The target is a UBC core domain-containing protein from Penicillium.

Target sequence: MAEGRIEKELNSVTRNPPSEYTATSEKDAFHWAVTMQAPIQTPYEGRALQLSVSFPEAYPFDAPKVAFTSRVYHLNVDAKGEIRLNTLQDKWAPNMNMHETLLSIHKLLIEPNPASPADSEIEKLWKSDREAYNRKAMDTVR

Starting nanobody, numbered sequentially along the chain: QVQLVESGGGLVQAEGSLRLSCLVSGDGFSIGLVGWYRQAPGKQREFVARILPDGKIKYADSVRGRFTISKDNSKKTLYLQMGSLQPEDTAVYYCRLAARYNYWGQGTQVTVSS

Predicted starting complex, target first:
């Protein structure tokens, strides 16, 4: 049952809180609000980034939907806040969980993946002028 | 080692019917999610129908009322009865088993001519 699995995962990260994020139920068991501490030595450093998680009825057989609700300028994040990460898409497997997924997103902020750009204008800037990319990423999160 | 083999695809006239089968070898059939997905040329793979381990069934809106999913645990076979077929149903149809891991078949072509 999806709800029981989701509750077990939430209890796990609440009892042993990771340093990278905190998670709480928002409206019901199928929705989490996540506050992620931006990694140091990134344009986002010092900021708390907000994400939403929506679990499908078929969880864990189907992937959760995870998106930034803060404004985030990043090679792998689109204008709606959706994240281009293959384990959230076609590489999701039922033995994965939200803790590992959120850590993967945290790592993605440190190491953008040029093989999976989310937006052509962001990709263009990332390739042509990395200093301008970083400055825009820093300014957007303000 | 889990393998999924689809069969039953082919060419059919509009308003016709087809029945797809997916034979699953290996473990996980009775405890996993089983389902059908399809991919039309130039489009992304989309959900068609699935059965949860507890027997709950869901259909995509585009096929509700026309397609029926079923399974036979003793034969480890998943079925898709497709009725009232339209050219828009033309696609490669894939069988999926999601237990501990995701497994996909190689697909079977369904072509609906007008």
């Amino acid at each position: 049952m999806a709800e029981g699995r989701i509750e077990k995962e939430l209890n796990s990260v609440t009892r042993n809180p990771p340093s990278e994020y905190t998670a709480t139920s928002e409206k019901d068991a199928f929705h989490w609000a996540v506050t992620m501490q931006a990694p140091i030595q990134t344009p986002y450093e010092g900021r708390a980034l907000q994400l939403s998680v929506s679990f499908p009825e078929a969880y864990p057989f189907d992937a959760p939907k995870v998106a930034f609700t803060s404004r985030v300028y990043h090679l792998n994040v689109d204008a709606k806040g959706e994240i281009r990460l293959n384990t959230l898409q076609d590489k999701w497997a039922p033995n994965m969980n939200m803790h590992e997924t959120l850590l993967s997103i945290h790592k993605l902020l440190i190491e953008p993946n040029p093989a999976s750009p989310a937006d052509s204008e962001i990709e263009k800037l990332w390739k042509s002028d990395r200093e301008a990319y970083n400055r825009k990423a820093m300014d957007t999160v303000r | 080692q889990v393998q999924l083999v689809e069969s039953g695809g082919g060419l059919v006239q509009a308003e016709g019917s087809l029945r797809l089968s997916c034979l699953v070898s290996g473990d996980g059939f009775s405890i996993g999610l089983v389902g059908w997905y399809r991919q039309a040329p130039g489009k992304q793979r989309e959900f068609v129908a699935r059965i949860l381990p507890d027997g709950k069934i869901k259909y995509a809106d585009s096929v509700r009322g026309r397609f029926t999913i079923s399974k036979d645990n003793s034969k480890k076979t998943l079925y898709l009865q497709m009725g009232s077929l339209q050219p828009e149903d033309t696609a490669v149809y894939y069988c999926r088993l999601a237990a501990r891991y995701n497994y996909w078949g190689q697909g079977t072509q369904v072509t609906v001519s007008s």

All structures and binding outcomes here are predicted from models of the complex, not measured.

The first design puts L33Y into the binder's CDR1 and scores level with the starting nanobody, which remains the template. Tyrosine rests against the target's F61 just as leucine does, and the binder's A98 picks up contact with target P94. The larger ring fits, but brings no predicted advantage in this background.

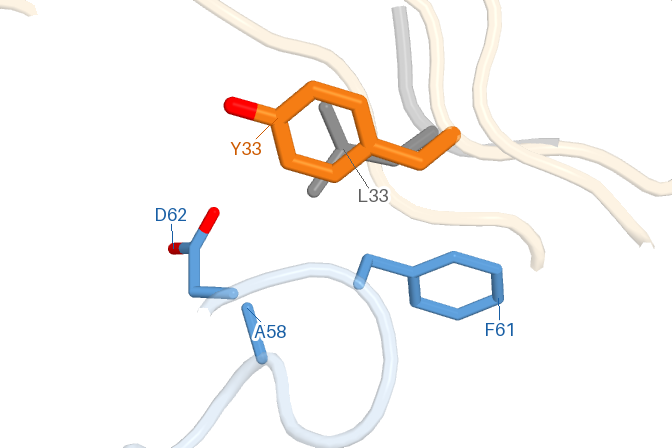
L33Y beside target A58, F61 and D62, with the old side chain in gray, the new one in orange and target residues in blue. In every panel, a dashed line is a polar contact in that particular model; some don't hold up in repeat predictions, and the text doesn't count them.

Combining G32F with R96K gives a large predicted loss, and the binder can no longer be placed reliably on the target. In the template, G32 only grazes target F61, while R96 hydrogen-bonds to the F61 backbone and forms a salt bridge with target D62. Lysine keeps the charge but lacks arginine's broad, multi-donor head, and phenylalanine removes glycine's backbone freedom. Either could be responsible.

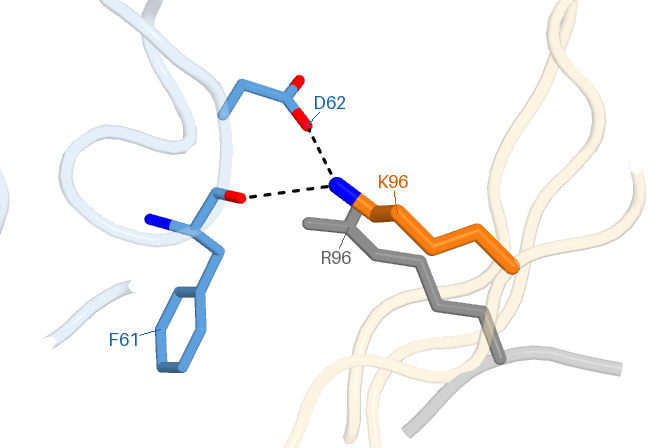
R96K with target F61 and D62.

L33F scores far below the template. Leucine's contact with target F61 gives way to a complex with no dependable arrangement. Size alone is an unlikely cause, since tyrosine is tolerated here and differs from phenylalanine only by a hydroxyl. The contacts do not explain the difference.

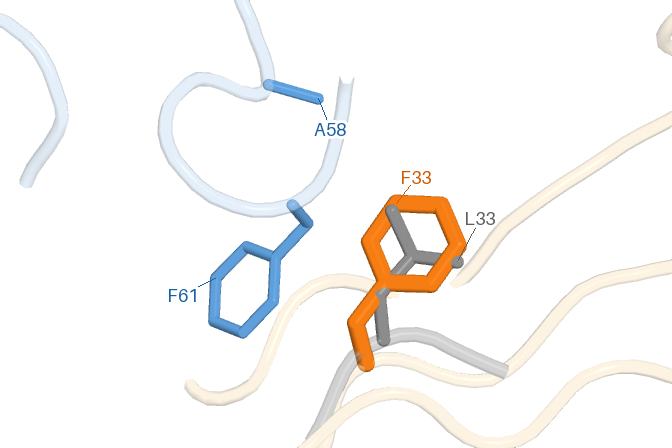
L33F with target A58 and F61.

I31L makes no appreciable difference to predicted binding and is not kept. Both isomers sit at the fringe of the interface in CDR1, making only glancing contact with target F61, so moving the side chain's branch point probably matters little.

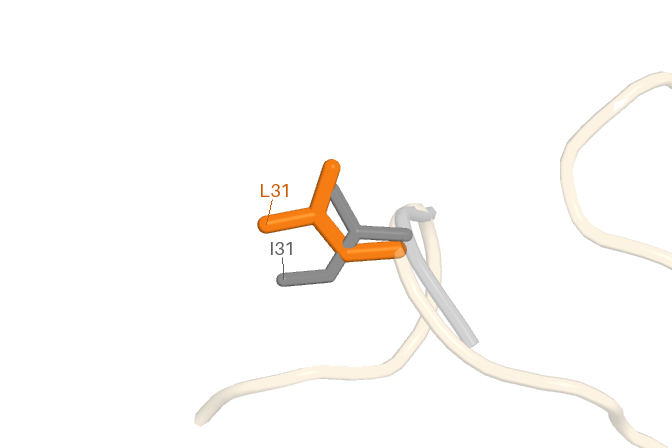
I31L, with no target residue near enough to be drawn.

The CDR3 pair R96D and A99H is expected to reduce affinity sharply, and the modeled binding mode becomes uncertain. Aspartate puts a negative charge where R96 pairs with the target's acidic D62, and it cannot replace arginine as a donor to the F61 backbone. That is a plausible cause, although the bulk of histidine, where A99 just brushes target F61 and P94, may also contribute.

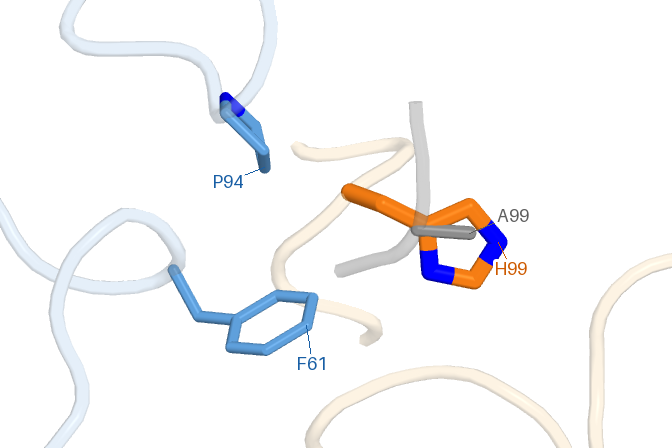
A99H near target F61 and P94, with the variant laid onto the template's pose.

With A98L, the design underperforms by a wide margin in silico and has no well-defined docking position. The small A98 side chain in CDR3 already lies against target F61. Leucine is also hydrophobic, so the likely problem is a lack of room for its extra carbons.

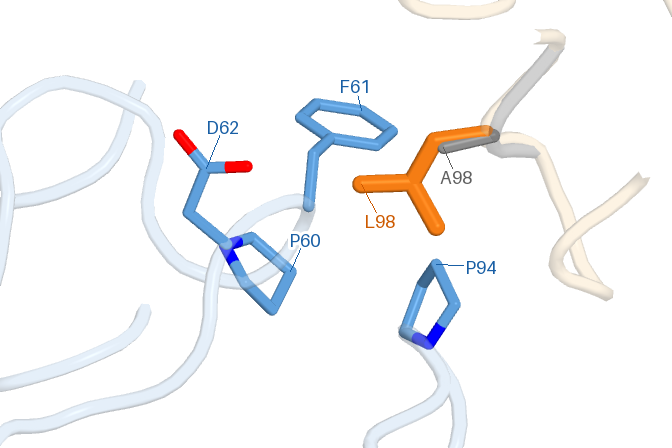
A98L among target P60, F61, D62 and P94, with the variant laid onto the template's pose.

P53L, in CDR2, is expected to hurt binding badly. The template's proline sits against target F61, whereas the leucine variant finds no reliable placement. Proline offers a compact nonpolar surface and restrains the backbone, and a longer, more flexible residue may give up both the fit and the loop shape.

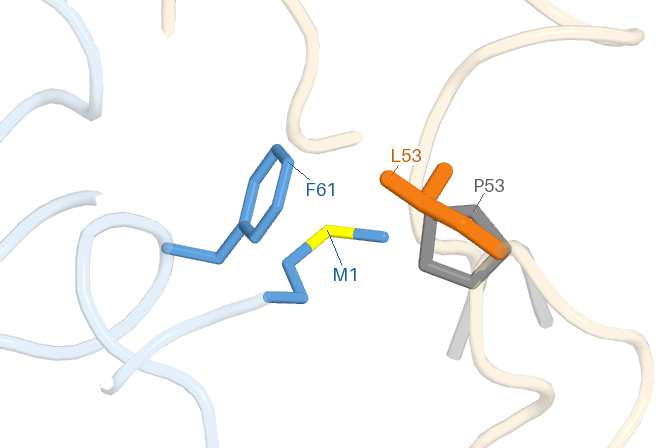
P53L with target M1 and F61.

A99V brings a predicted gain, and this design becomes the template. Valine, like alanine, makes only slight contact with target F61 and P94, so the contacts offer no clear explanation. Its branched side chain might steady CDR3 or add a little nonpolar surface at the rim of the interface.

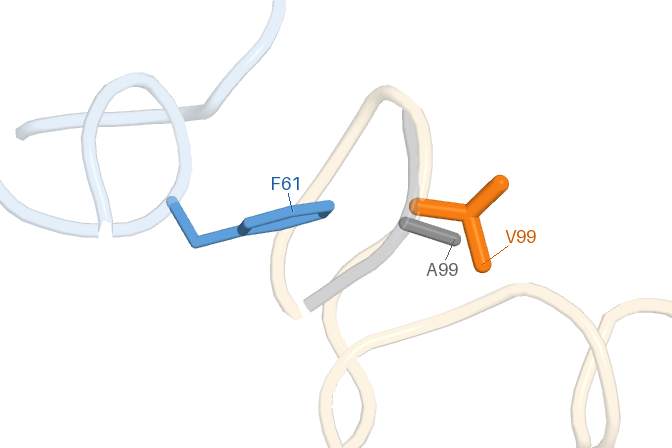
A99V next to target F61.

Together, L52V and Y101H score below the new template. The shorter valine trades L52's firm contact with target A58 for marginal contact with A58 and F61, while histidine hydrogen-bonds to target N95 instead of lying against it as Y101 does. Elsewhere, the binder's A98 gains contact with target P94, its R50 switches salt-bridge partner from target E57 to D62, and its R96 loses the bridge to D62. The looser packing and rearranged charge pairs may outweigh the new hydrogen bond, but neither mutation can be singled out.

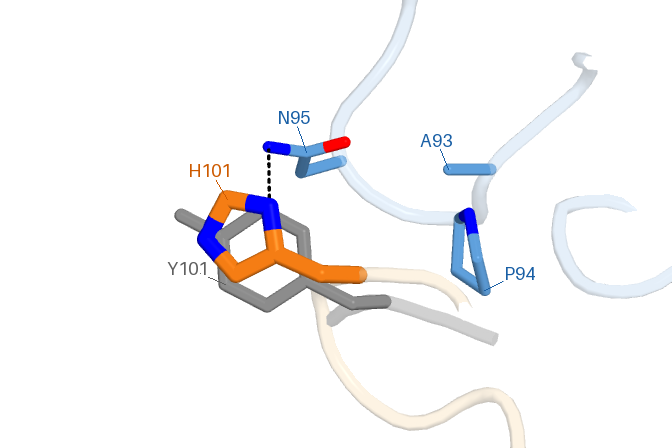
Y101H with target A93, P94 and N95.

A design carrying L33G and R100H shows a steep predicted loss, with the binder's position left unresolved. Glycine removes the side chain that covers target F61 from position 33. R100 lies against target N95 and shares a backbone-to-backbone hydrogen bond with it, a bond that histidine could in principle keep. This makes the lost F61 packing a reasonable suspect, though the mutations are not separated.

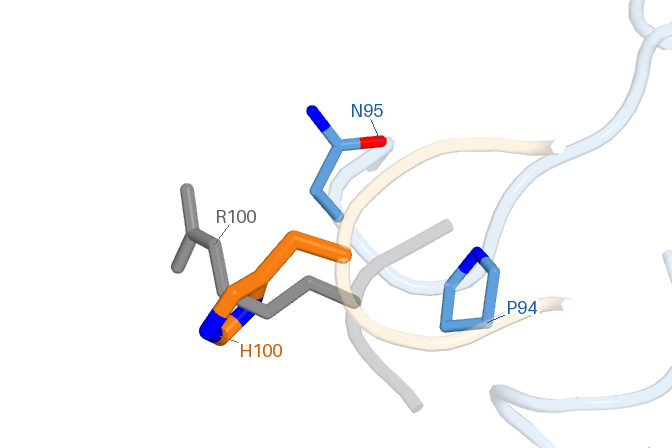
R100H with target P94 and N95.

Y101S with N102Y falls far below the template in silico and yields no trustworthy complex. Serine drops the ring that Y101 sets against target N95. Tyrosine replaces the small N102, which hydrogen-bonds to the backbone of target W92, and may be too bulky to preserve that geometry. Either change could unsettle this end of CDR3.

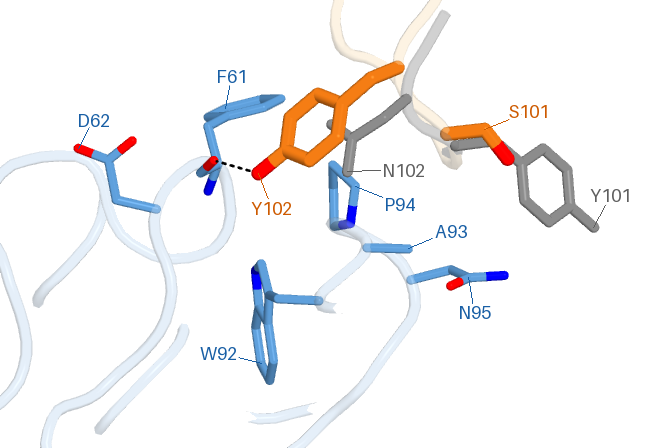
N102Y and Y101S with target F61, D62, W92, A93, P94 and N95.

Pairing L33K with R100E is expected to reduce affinity greatly, and no clear binding mode emerges. Lysine brings a charge to where leucine meets the nonpolar ring of target F61, which could be costly to bury. Glutamate reverses the charge of the residue that lies along target N95 and bonds to its backbone. This design alone cannot apportion the loss.

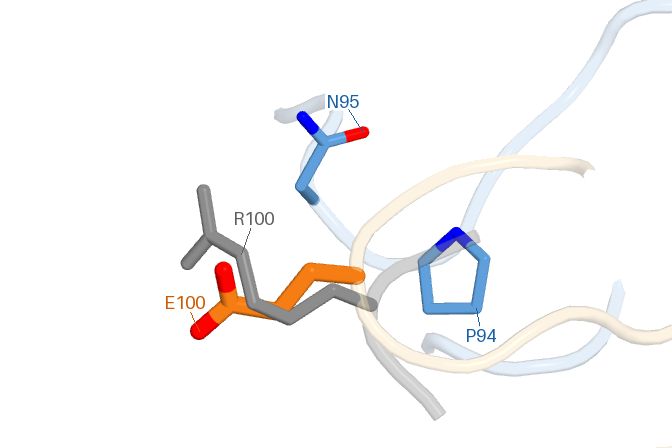
R100E with target P94 and N95.

R100E with Y101I outperforms the template in silico, and both mutations are carried forward alongside A99V. E100 keeps the backbone hydrogen bond with target N95 but not arginine's packing there, and I101 only skims target A93, P94 and N95, where tyrosine lay against N95. These lighter contacts do not explain the gain, and neither mutation can be credited alone. The result does suggest that side-chain packing on N95 is dispensable, and that L33K was the more likely problem in the preceding design.

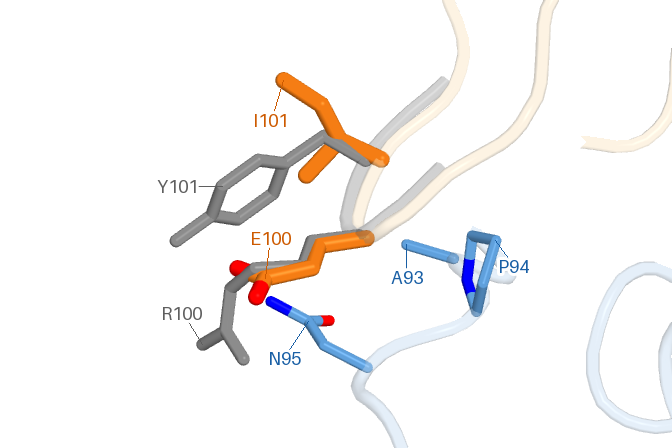
R100E and Y101I with target A93, P94 and N95.

G32S plus V99D produces a large predicted loss and leaves the binder's orientation in doubt. In the template, G32 is at the edge of target F61, and V99 is at the edge of F61 and P94. Aspartate may be poorly suited to these nonpolar neighbors, or CDR1 may need a backbone shape that favors glycine. Both readings fit the earlier mutations at these positions.

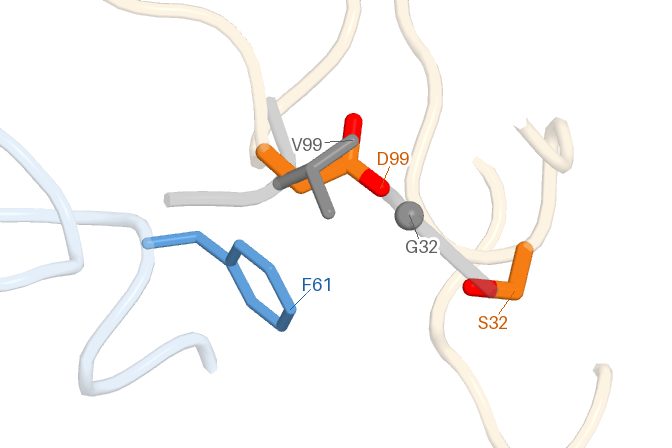
V99D and G32S near target F61, with the variant laid onto the template's pose.

L33Y, now made on the template carrying V99, E100 and I101, is expected to enhance affinity and is kept. Tyrosine again takes over leucine's contact with target F61, while the binder's A98 stops packing against that ring. The same mutation was neutral in the starting nanobody, so its value appears to depend on the altered CDR3. The ring may settle differently around F61 in this background, but the contacts do not establish why it is favored.

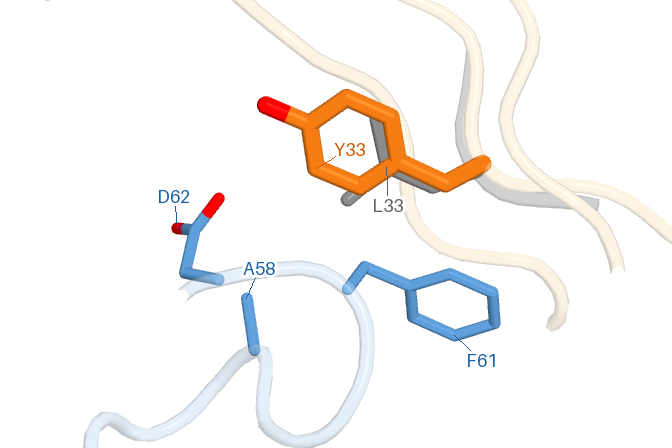
L33Y with target A58, F61 and D62.

E100L together with N102Y scores far below the template, with no convincing placement on the target. E100 bonds to target N95 through its backbone, which leucine could also do, whereas tyrosine replaces the asparagine that bonds to the W92 backbone. Both designs containing N102Y suffer large predicted losses, which casts suspicion on it, although it is never tested alone.

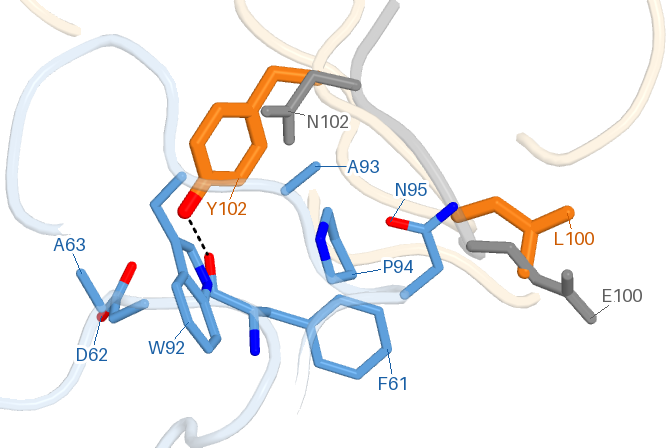
N102Y and E100L with target F61, D62, A63, W92, A93, P94 and N95.

The best design overall carries L33Y, A99V, R100E and Y101I. It scores far above the starting nanobody, and its interface is predicted with confidence.

Final sequence: QVQLVESGGGLVQAEGSLRLSCLVSGDGFSIGYVGWYRQAPGKQREFVARILPDGKIKYADSVRGRFTISKDNSKKTLYLQMGSLQPEDTAVYYCRLAVEINYWGQGTQVTVSS

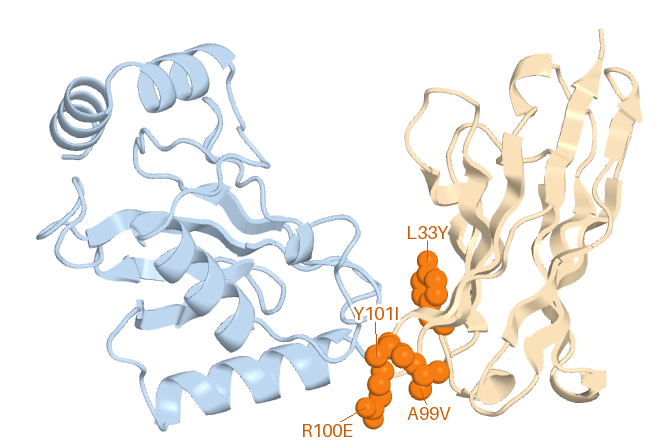
The whole final complex, with the target in pale blue, the binder in pale orange and the side chains that differ from the start as orange spheres.

The predictions favor a binder that fits closely around the target's loop residue F61 and makes polar contacts on either side. The binder's Y33 and P53 cover F61, and its L52 rests on the neighboring A58. Position 33 accepts leucine or tyrosine, with tyrosine preferred once CDR3 is altered, but phenylalanine is strongly disfavored. Position 53 favors proline over leucine, and position 98 favors alanine over leucine, so simply adding hydrophobic bulk near F61 is not expected to help.

The target's acidic residues are met by arginines: binder R50 pairs with E57, and binder R96 pairs with D62 while also bonding to the F61 backbone. On the target's other loop, N95 and W92 offer backbone hydrogen bonds to binder positions 100 and 102. Position 102 is best left as a small, polar asparagine. There is more freedom at positions 99 to 101, where valine at 99 and the combination of glutamate at 100 with isoleucine at 101 are favored.

The predictions also argue for caution over replacing G32, R96 or N102, shortening L52, putting glycine or lysine at 33, or putting histidine or aspartate at 99. Each of these appears only in paired mutations that score below their template, so its individual cost remains uncertain.